Changing a nanobody against ribosomal protein S14

The target is ribosomal protein S14 from Burkholderia.

Target sequence: MNAHVQVLERSERLLVVRWVEPGRAHFGEQHWKPGRARHPGVCVLSGVQIAYGDEVFRPSGRPTPRNARAMILAVALDGADRARGSGA

Starting nanobody, numbered sequentially along the chain: EVQLVESGGRLVRTGGSLRLSCAASGRTFSILFMGWFRQAPGKEREVVAAIIWSRGTTWHADFVKGRFTISRDNAKNTVYLQMNSLKPEDTAVYYCAALVRDSSGIYSRYWGQGTQVTVSS

Predicted complex (target, then binder):
Amino acid sequence: MNAHVQVLERSERLLVVRWVEPGRAHFGEQHWKPGRARHPGVCVLSGVQIAYGDEVFRPSGRPTPRNARAMILAVALDGADRARGSGA
Amino acid sequence: EVQLVESGGRLVRTGGSLRLSCAASGRTFSILFMGWFRQAPGKEREVVAAIIWSRGTTWHADFVKGRFTISRDNAKNTVYLQMNSLKPEDTAVYYCAALVRDSSGIYSRYWGQGTQVTVSS
């Protein structure tokens, strides 16, 4: 998958995702909802494998979006402390 | 803006070892994930290993289990890939990637420029 993916906003019930896949799909602020994985796959943010039943966020909305099978693992978004920048 | 700088790629013989490193630098940011991907000529980029930054939990692809180990130096925002028992099929450009949350709360994935690993017979 050659999509450029950013999570613009996150809450327990919603992600706002920017999805840019040149020549195929562009979503400036796509809403993703929490759920369980309905199929195995790969997390589009982290690249880690997803098993059936893993906690994920998936695209929502009608008509069914072109990227409807995409998933983001919920644990990939678990909070991280701000890293100290190296000043480079 | 976050920059990722890989180093350590070179030519080695089958059975040899290498250690790759990747340092993240830039303005204020929080690292969520760092990992290594690879891309061989004519193939799609594939994940090799990753680490969840806050907990240090690691993941390795099945094709490298027992041979490659990801680790980190949290204070230096640096991730390492120890590569042992190298095979010719490990020949690829190895890319560092980081998932970062910036000061505005936006999550973005950044890529390094890549470092070439070549494993000869």

Every structure and binding outcome here comes from computation, and none is measured.

Q: What do Ser30Arg/Leu32Thr/Arg55Phe do to the starting nanobody? Leu32 in the CDR1 loop rests on target Ala80, while nearby Ser30 and Arg55 in CDR2 have no steady partner.

A: Predicted binding is about the same, so the start remains the current lead. Thr32 grazes target Ala76 and Leu77, Phe55 meets Gly79 and Ala80, and Arg30 stays free. Binder Tyr107 gains a hydrogen bond to the target's Leu77 backbone. Gains and losses may cancel.

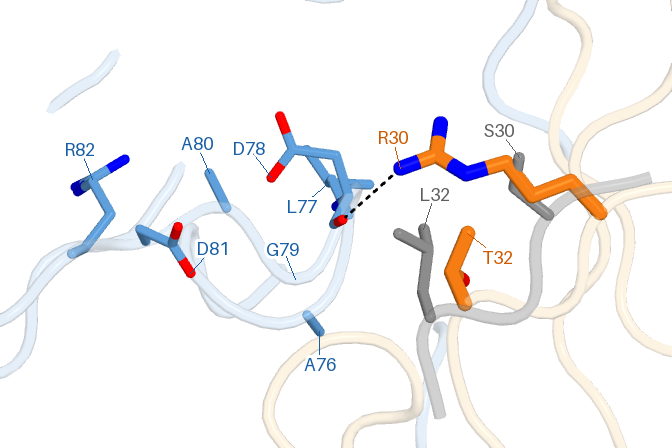
Leu32Thr and Ser30Arg near target Ala76 to Arg82, with old side chains gray, new ones orange and target residues blue. These views use one predicted model apiece and draw its polar contacts as dashes; some don't hold up in repeat predictions, and the text doesn't count them.

Q: How about Ser30Arg/Ser54Thr/Ser108Lys? Ser30 is free, Ser54 in CDR2 brushes target Gly79 and Ala80, and Ser108 in CDR3 hydrogen-bonds to target Gln6.

A: This variant is a poorer predicted binder. It has no reliable placement on the target, so contacts cannot explain the drop.

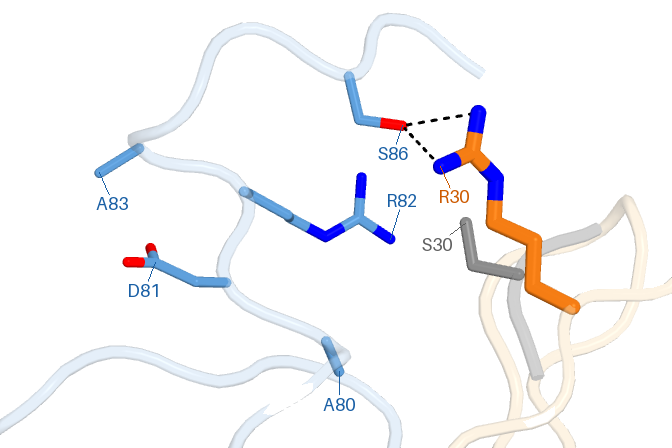
Ser30Arg near target Ala80, Asp81 and Arg82.

Q: What happens with Phe33Trp/Ile106Trp? Phe33 in CDR1 lies against target Ser46 and Val48, and Ile106 in CDR3 against target Gln6 and Leu8.

A: The result is a poorer predicted binder with an uncertain pose. Tryptophan may be too bulky for one or both sites.

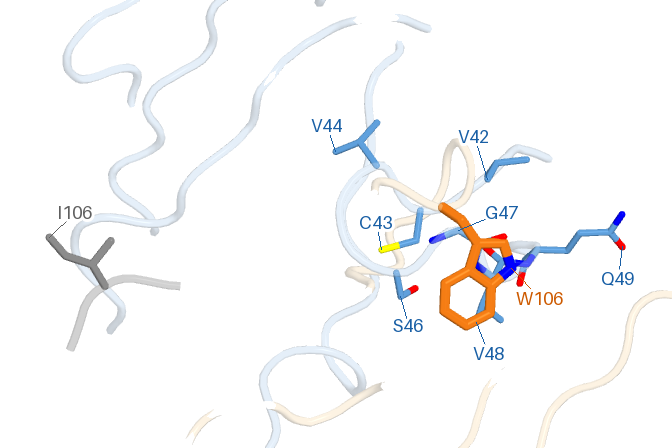
Ile106Trp, overlaid on the current lead's pose, with target Val42 to Val44 and Ser46 to Gln49.

Q: And Phe33Met/Ser108Asp? These replace the ring on target Ser46 and Val48 and the hydroxyl bonded to target Gln6.

A: This is a far better predicted binder and becomes the current lead. In a shifted pose, Met33 keeps both partners and adds target Ala76, while Asp108 nestles against target His4 and Gln6, hydrogen-bonding to both. Binder Leu99 also reaches Ala76, and Ile106 leaves Gln6. Flexible methionine may fit more closely, and a carboxylate accepts hydrogen bonds well, but neither change can take sole credit.

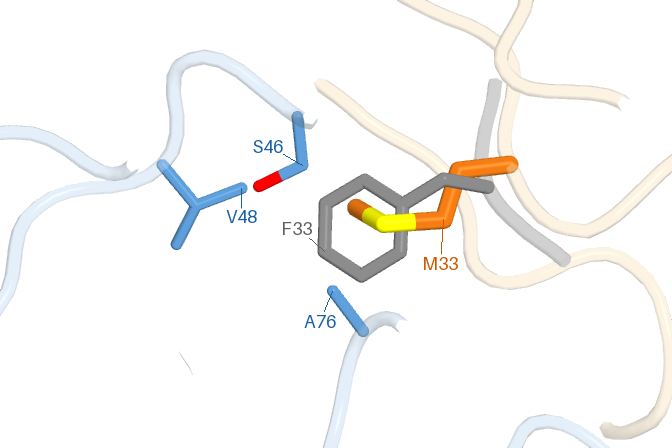
Phe33Met beside target Ser46, Val48 and Ala76.

Q: How do Leu32Pro/Leu99Asp fare? Leu32 now only skims target Ala76 and Gly79, while Leu99 in CDR3 presses on target Leu45 and Ala76.

A: They give a far poorer predicted binder that cannot be placed with confidence. A charge against nonpolar side chains is probably costly, and proline may distort CDR1.

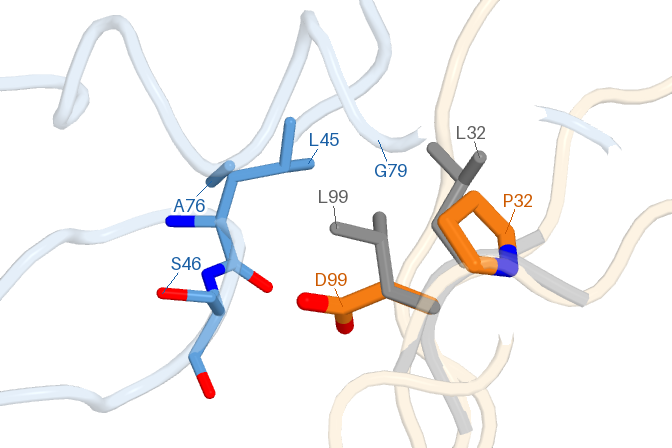
Leu99Asp and Leu32Pro, overlaid on the current lead's pose, with target Leu45, Ser46, Ala76 and Gly79.

Q: What about Tyr107Met/Arg109Leu, both in CDR3? Tyr107 pairs backbones with target Val7 and lies against Val7, Arg10 and Leu77. Arg109 rests on target Leu45 and hydrogen-bonds to the Val44 and Leu45 backbone.

A: A far poorer predicted binder results, without a dependable pose. Methionine lacks the broad ring and leucine's side chain cannot donate hydrogen bonds, so either loss could matter.

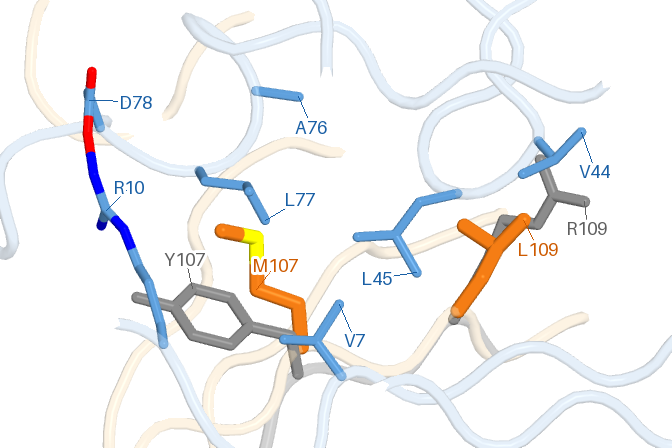
Tyr107Met and Arg109Leu, overlaid on the current lead's pose, with target Val7, Arg10, Leu45 and Leu77.

Q: What follows from Phe29Met/Ile106Asn? Phe29 in CDR1 makes no lasting contact, and Ile106 touches target Leu8.

A: The variant is a far poorer predicted binder, and its placement is uncertain. Polar asparagine probably suits Leu8 less well, though Phe29 may also support its own loop.

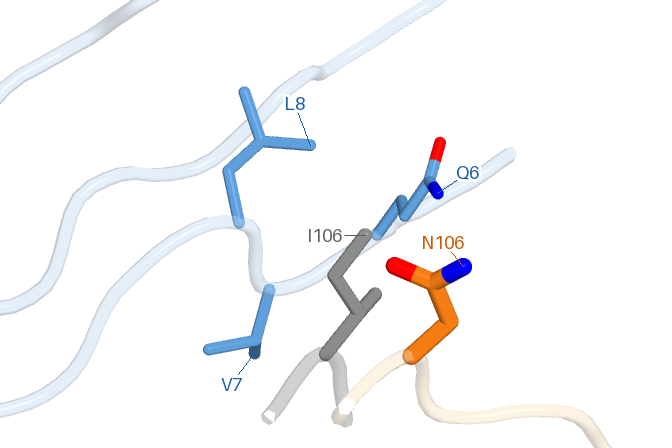
Ile106Asn beside target Gln6, Val7 and Leu8.

Q: What do Thr28Ile/Leu32Tyr/Arg109Gly bring? Thr28 in CDR1 is free, Leu32 skims target Ala76 and Gly79, and Arg109 holds target Val44 and Leu45.

A: They make a far poorer predicted binder with no trustworthy pose. Removing arginine's side chain is a plausible cause, as is crowding by Tyr32.

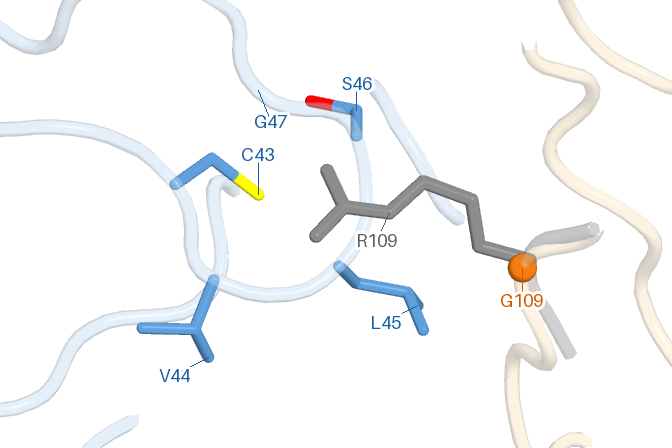
Arg109Gly, overlaid on the current lead's pose, with target Cys43 to Gly47.

Q: How about Thr28Phe/Leu32Thr/Ile106Leu? Thr28 has no partner, Leu32 lightly meets target Ala76 and Gly79, and Ile106 sits on target Leu8.

A: This too is a far poorer predicted binder. Phe28 stays free, Thr32 grazes target Ala76 and Ala80, and Leu106 keeps Leu8. The pose shifts and binder Asp108 sits less snugly on target Gln6, but these small differences hardly explain so large a drop.

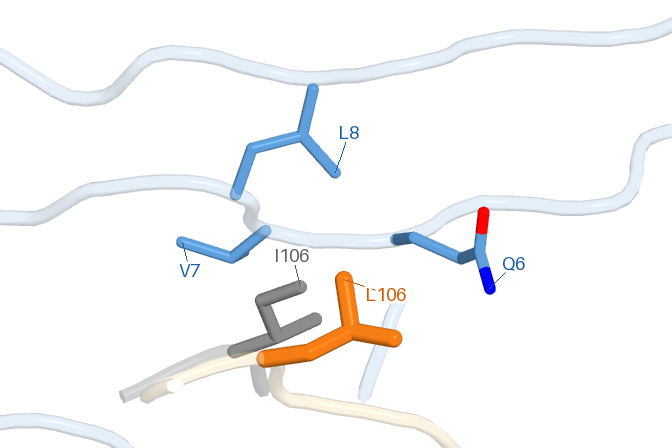
Ile106Leu beside target Gln6, Val7 and Leu8.

Q: What happens with Ser30Val/Leu32Ala? Ser30 has no steady contact, and Leu32 only just reaches target Ala76 and Gly79.

A: The pair yields a better predicted binder, now the current lead. The pose shifts, with Val30 on target Ala80 and Ala32 on Gly79 and Ala80. Binder Val47 meets target Val48, Ile52 meets target Val75, and Ser54 pairs backbones with Gly79, though Arg109 loses its bond to target Val44. Small nonpolar side chains may let CDR1 settle closer.

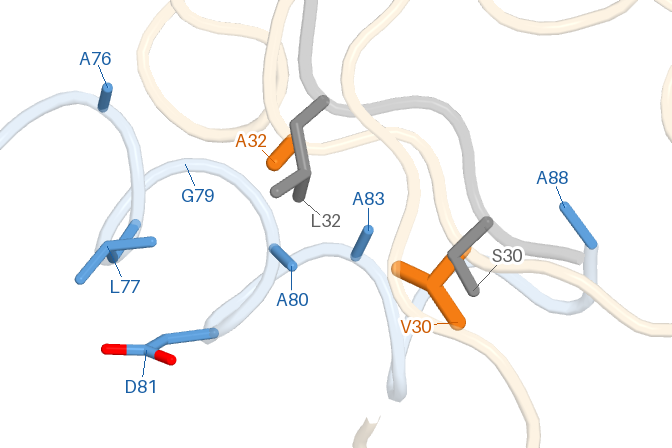
Leu32Ala and Ser30Val near target Ala76, Leu77, Gly79 and Ala80.

Q: And Tyr107Ile/Arg109Ser? Tyr107 now touches and hydrogen-bonds to target Val7, Arg10 and Leu77, as Arg109 does to target Leu45.

A: The outcome is a far poorer predicted binder. Ile107 keeps Val7, backbone bond included, and reaches target Ala80, but loses Arg10 and Leu77. Ser109 scarcely meets Leu45. Binder Met33 leaves target Val48, and Ser54 loses its bonds to target Gly79. Backbone pairing at 107 seems insufficient by itself.

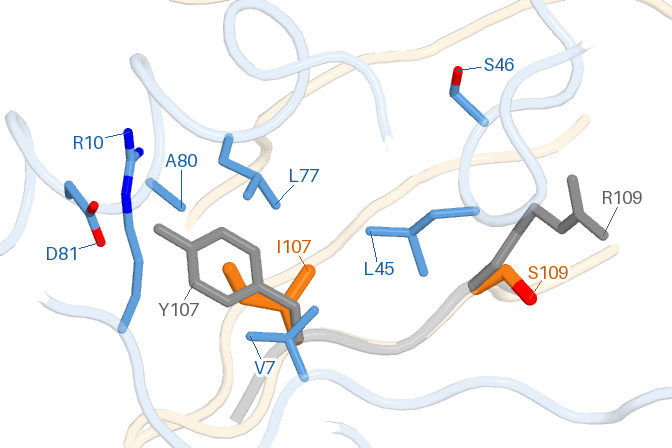
Tyr107Ile and Arg109Ser with target Val7, Arg10, Leu45 and Leu77.

Q: How do Ser54Gly/Leu99Ile fare? Ser54 touches and hydrogen-bonds to target Gly79, and Leu99 contacts target Leu45 and Ala76.

A: The variant is a comparable predicted binder, and the current lead stays. Gly54 keeps the backbone pairing, which needs no side chain, and Ile99 covers target Leu45 and Ser46, apparently an adequate substitute.

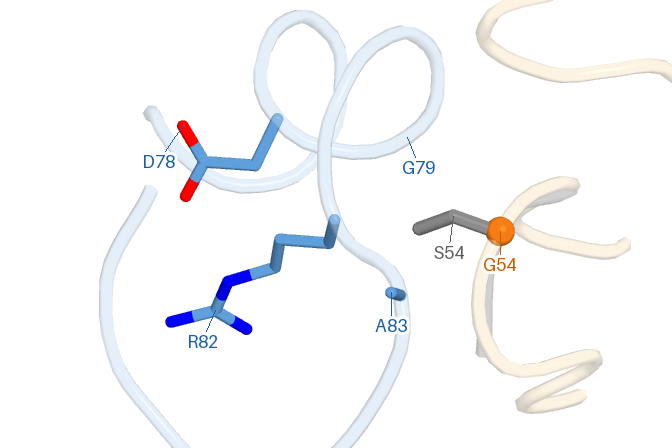
Ser54Gly near target Asp78 and Gly79.

Q: What about Ala32Val/Tyr107Phe/Arg109Glu? Ala32 sits on target Gly79 and Ala80, Tyr107 spans target Val7, Arg10 and Leu77, and Arg109 bonds to the target's Leu45 backbone.

A: They produce a far poorer predicted binder whose pose is unclear. Glutamate cannot replace arginine as a hydrogen bond donor, and the lost hydroxyl or bulkier valine may also contribute.

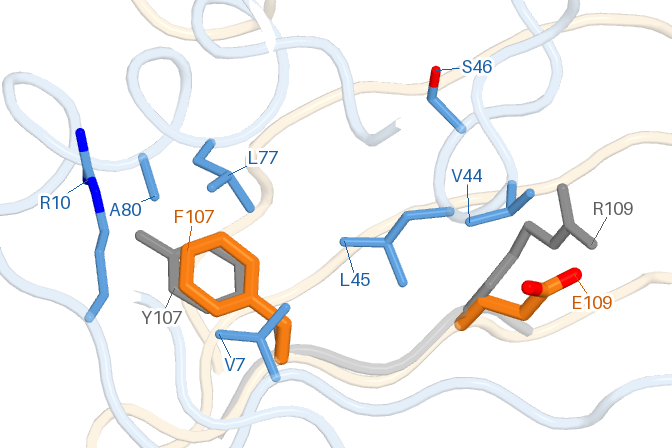
Tyr107Phe and Arg109Glu, overlaid on the current lead's pose, with target Val7, Arg10, Leu45 and Leu77.

Q: What follows from Thr28Gly/Ile52Thr/Leu99Ile? Thr28 is free, Ile52 in CDR2 touches target Val75, and Leu99 lies on target Leu45 and Ala76.

A: A better predicted binder emerges and becomes the current lead. Gly28 is free, Thr52 keeps Val75, and Ile99 covers target Leu45 and Ser46. Binder Ala32 trades target Gly79 and Ala80 for Leu77, Asp108 settles against target His4, and Ser54 loses its backbone pairing. Leu99Ile brings no gain alongside Ser54Gly, so the other changes may matter, but the contacts leave the cause open.

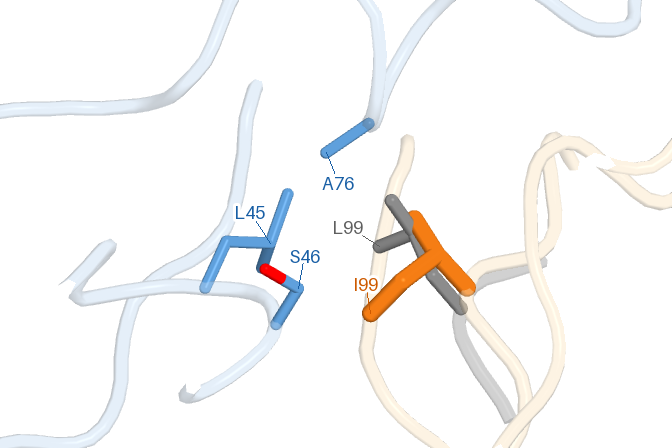
Leu99Ile beside target Leu45, Ser46 and Ala76.

Q: What do Trp59Leu/Asp108Gly bring? Trp59 in CDR2 spans target Val48 and Val75, and Asp108 bonds to target His4 and Gln6.

A: This is a poorer predicted binder. Leu59 reaches only Val48, and Gly108 just brushes target Val5 and Leu45. Among other shifts, binder Met33 leaves target Ser46 and Val48, and Arg101 nears the like-charged target Arg84. Lost hydrogen bonds and reduced nonpolar cover could both contribute.

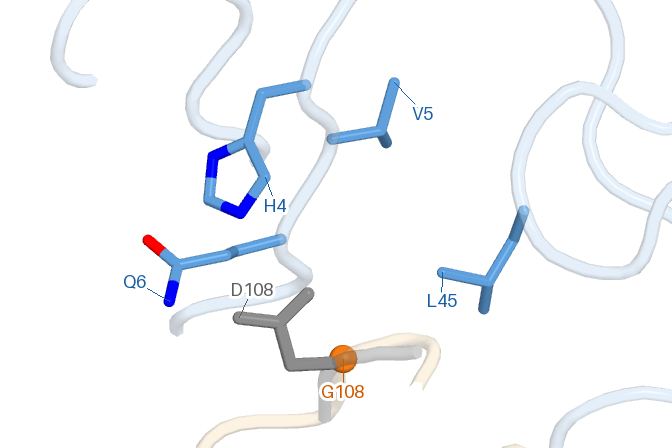
Asp108Gly with target His4, Val5, Gln6 and Leu45.

Q: How about Thr52Leu/Ile99Gly? Thr52 contacts target Val75, and Ile99 covers target Leu45 and Ser46.

A: The pair makes a far poorer predicted binder with no reliable placement. Glycine probably leaves a gap over Leu45, although Leu52 may also fit badly.

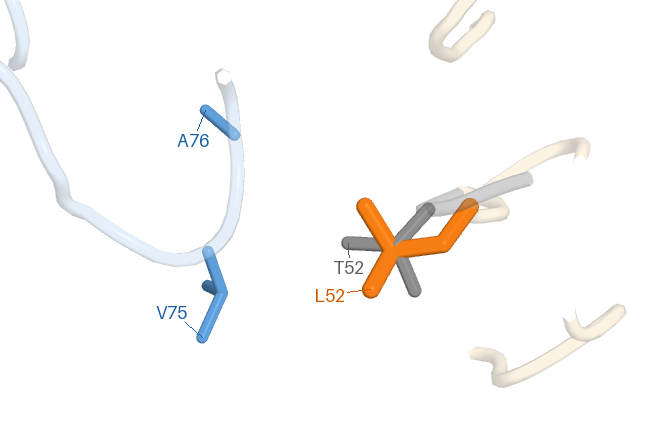
Thr52Leu beside target Val75 and Ala76.

Q: What happens with Ala32Tyr/Met33Thr/Trp59Lys? Ala32 touches target Leu77, Met33 lies on target Ser46, Val48 and Ala76, and Trp59 on target Val48 and Val75.

A: The variant is a far poorer predicted binder. In a shifted pose, Tyr32 meets target Leu77 and Asp78, Thr33 keeps only Ser46, and Lys59 lies along target Val48 and Gln49. Binder Ala50 gains Val48, but Thr52 loses Val75. Uncovering Val75 and Ala76 is a likely cost.

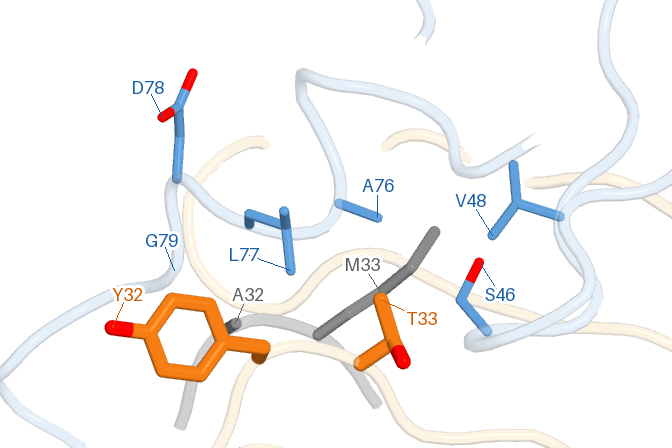
Ala32Tyr and Met33Thr with target Ser46, Val48 and Ala76 to Gly79.

Q: And Arg55Lys/Asp108Leu? Arg55 now forms a salt bridge with target Asp78, and Asp108 hydrogen-bonds to target His4 and Gln6.

A: A poorer predicted binder results. Lys55 has no steady partner, and Leu108 touches Gln6 without bonding to it. The lost polar interactions probably account for the drop.

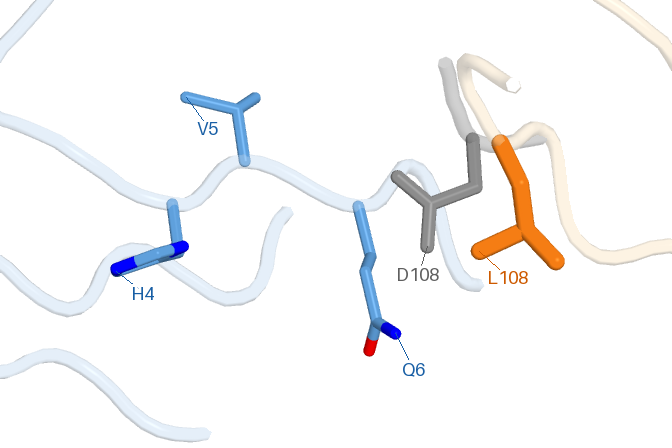
Asp108Leu beside target His4, Val5 and Gln6.

Q: How do Met33Leu/Thr52Ile/Arg55Ser fare? Met33 contacts target Ser46, Val48 and Ala76, Thr52 touches target Val75, and Arg55 pairs with target Asp78.

A: Predicted binding is about level, so the current lead stays. Leu33 keeps Ser46 and Ala76, Ile52 keeps Val75, and Ser55 is free. Binder Ser54 meets target Gly79, and Arg101 bonds to the target's Ala80 backbone. The salt bridge appears replaceable, which points toward Asp108Leu as the previous variant's main cost.

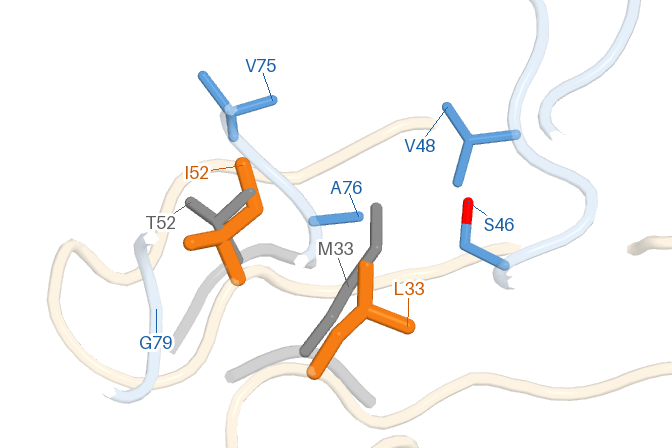
Met33Leu and Thr52Ile with target Ser46, Val48, Val75 and Ala76.

The best design overall carries Thr28Gly/Ser30Val/Leu32Ala/Phe33Met/Ile52Thr/Leu99Ile/Ser108Asp. It is a far better predicted binder than the start, with a confidently modelled interface.

Final sequence: EVQLVESGGRLVRTGGSLRLSCAASGRGFVIAMMGWFRQAPGKEREVVAAITWSRGTTWHADFVKGRFTISRDNAKNTVYLQMNSLKPEDTAVYYCAAIVRDSSGIYDRYWGQGTQVTVSS

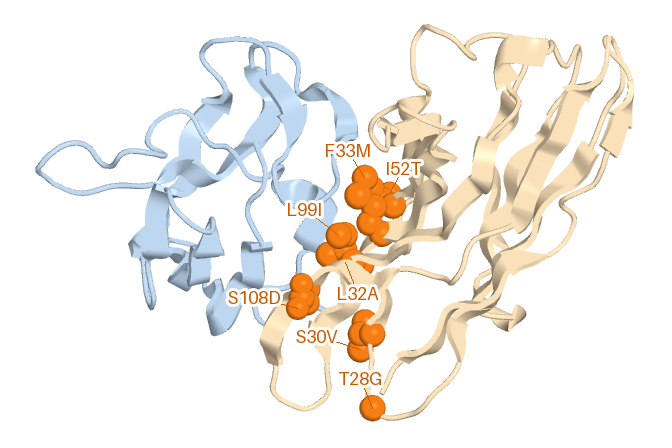
The final complex, with the target pale blue, the binder pale orange and side chains that differ from the start as orange spheres.

The predictions favor a CDR3 that grips both the target's His4 to Arg10 strand and its Leu45 loop. That means Tyr107 against target Val7, Arg10 and Leu77, Asp108 bonding to target His4 and Gln6, and Arg109 bonding to the Leu45 backbone. Nonpolar support comes from Ile106 on target Leu8 and leucine or isoleucine at 99.

In the other loops, they favor valine at 30, a small alanine at 32, methionine or leucine at 33, threonine or isoleucine at 52, and the broad Trp59 across target Val48 and Val75. Binder position 55 appears tolerant.

They disfavor replacing Tyr107 and Arg109, swapping out Ile106 or Asp108, aspartate or glycine at 99, tyrosine or proline at 32, and polar side chains at 33 and 59. Every variant combines changes, so each single-position preference remains an inference.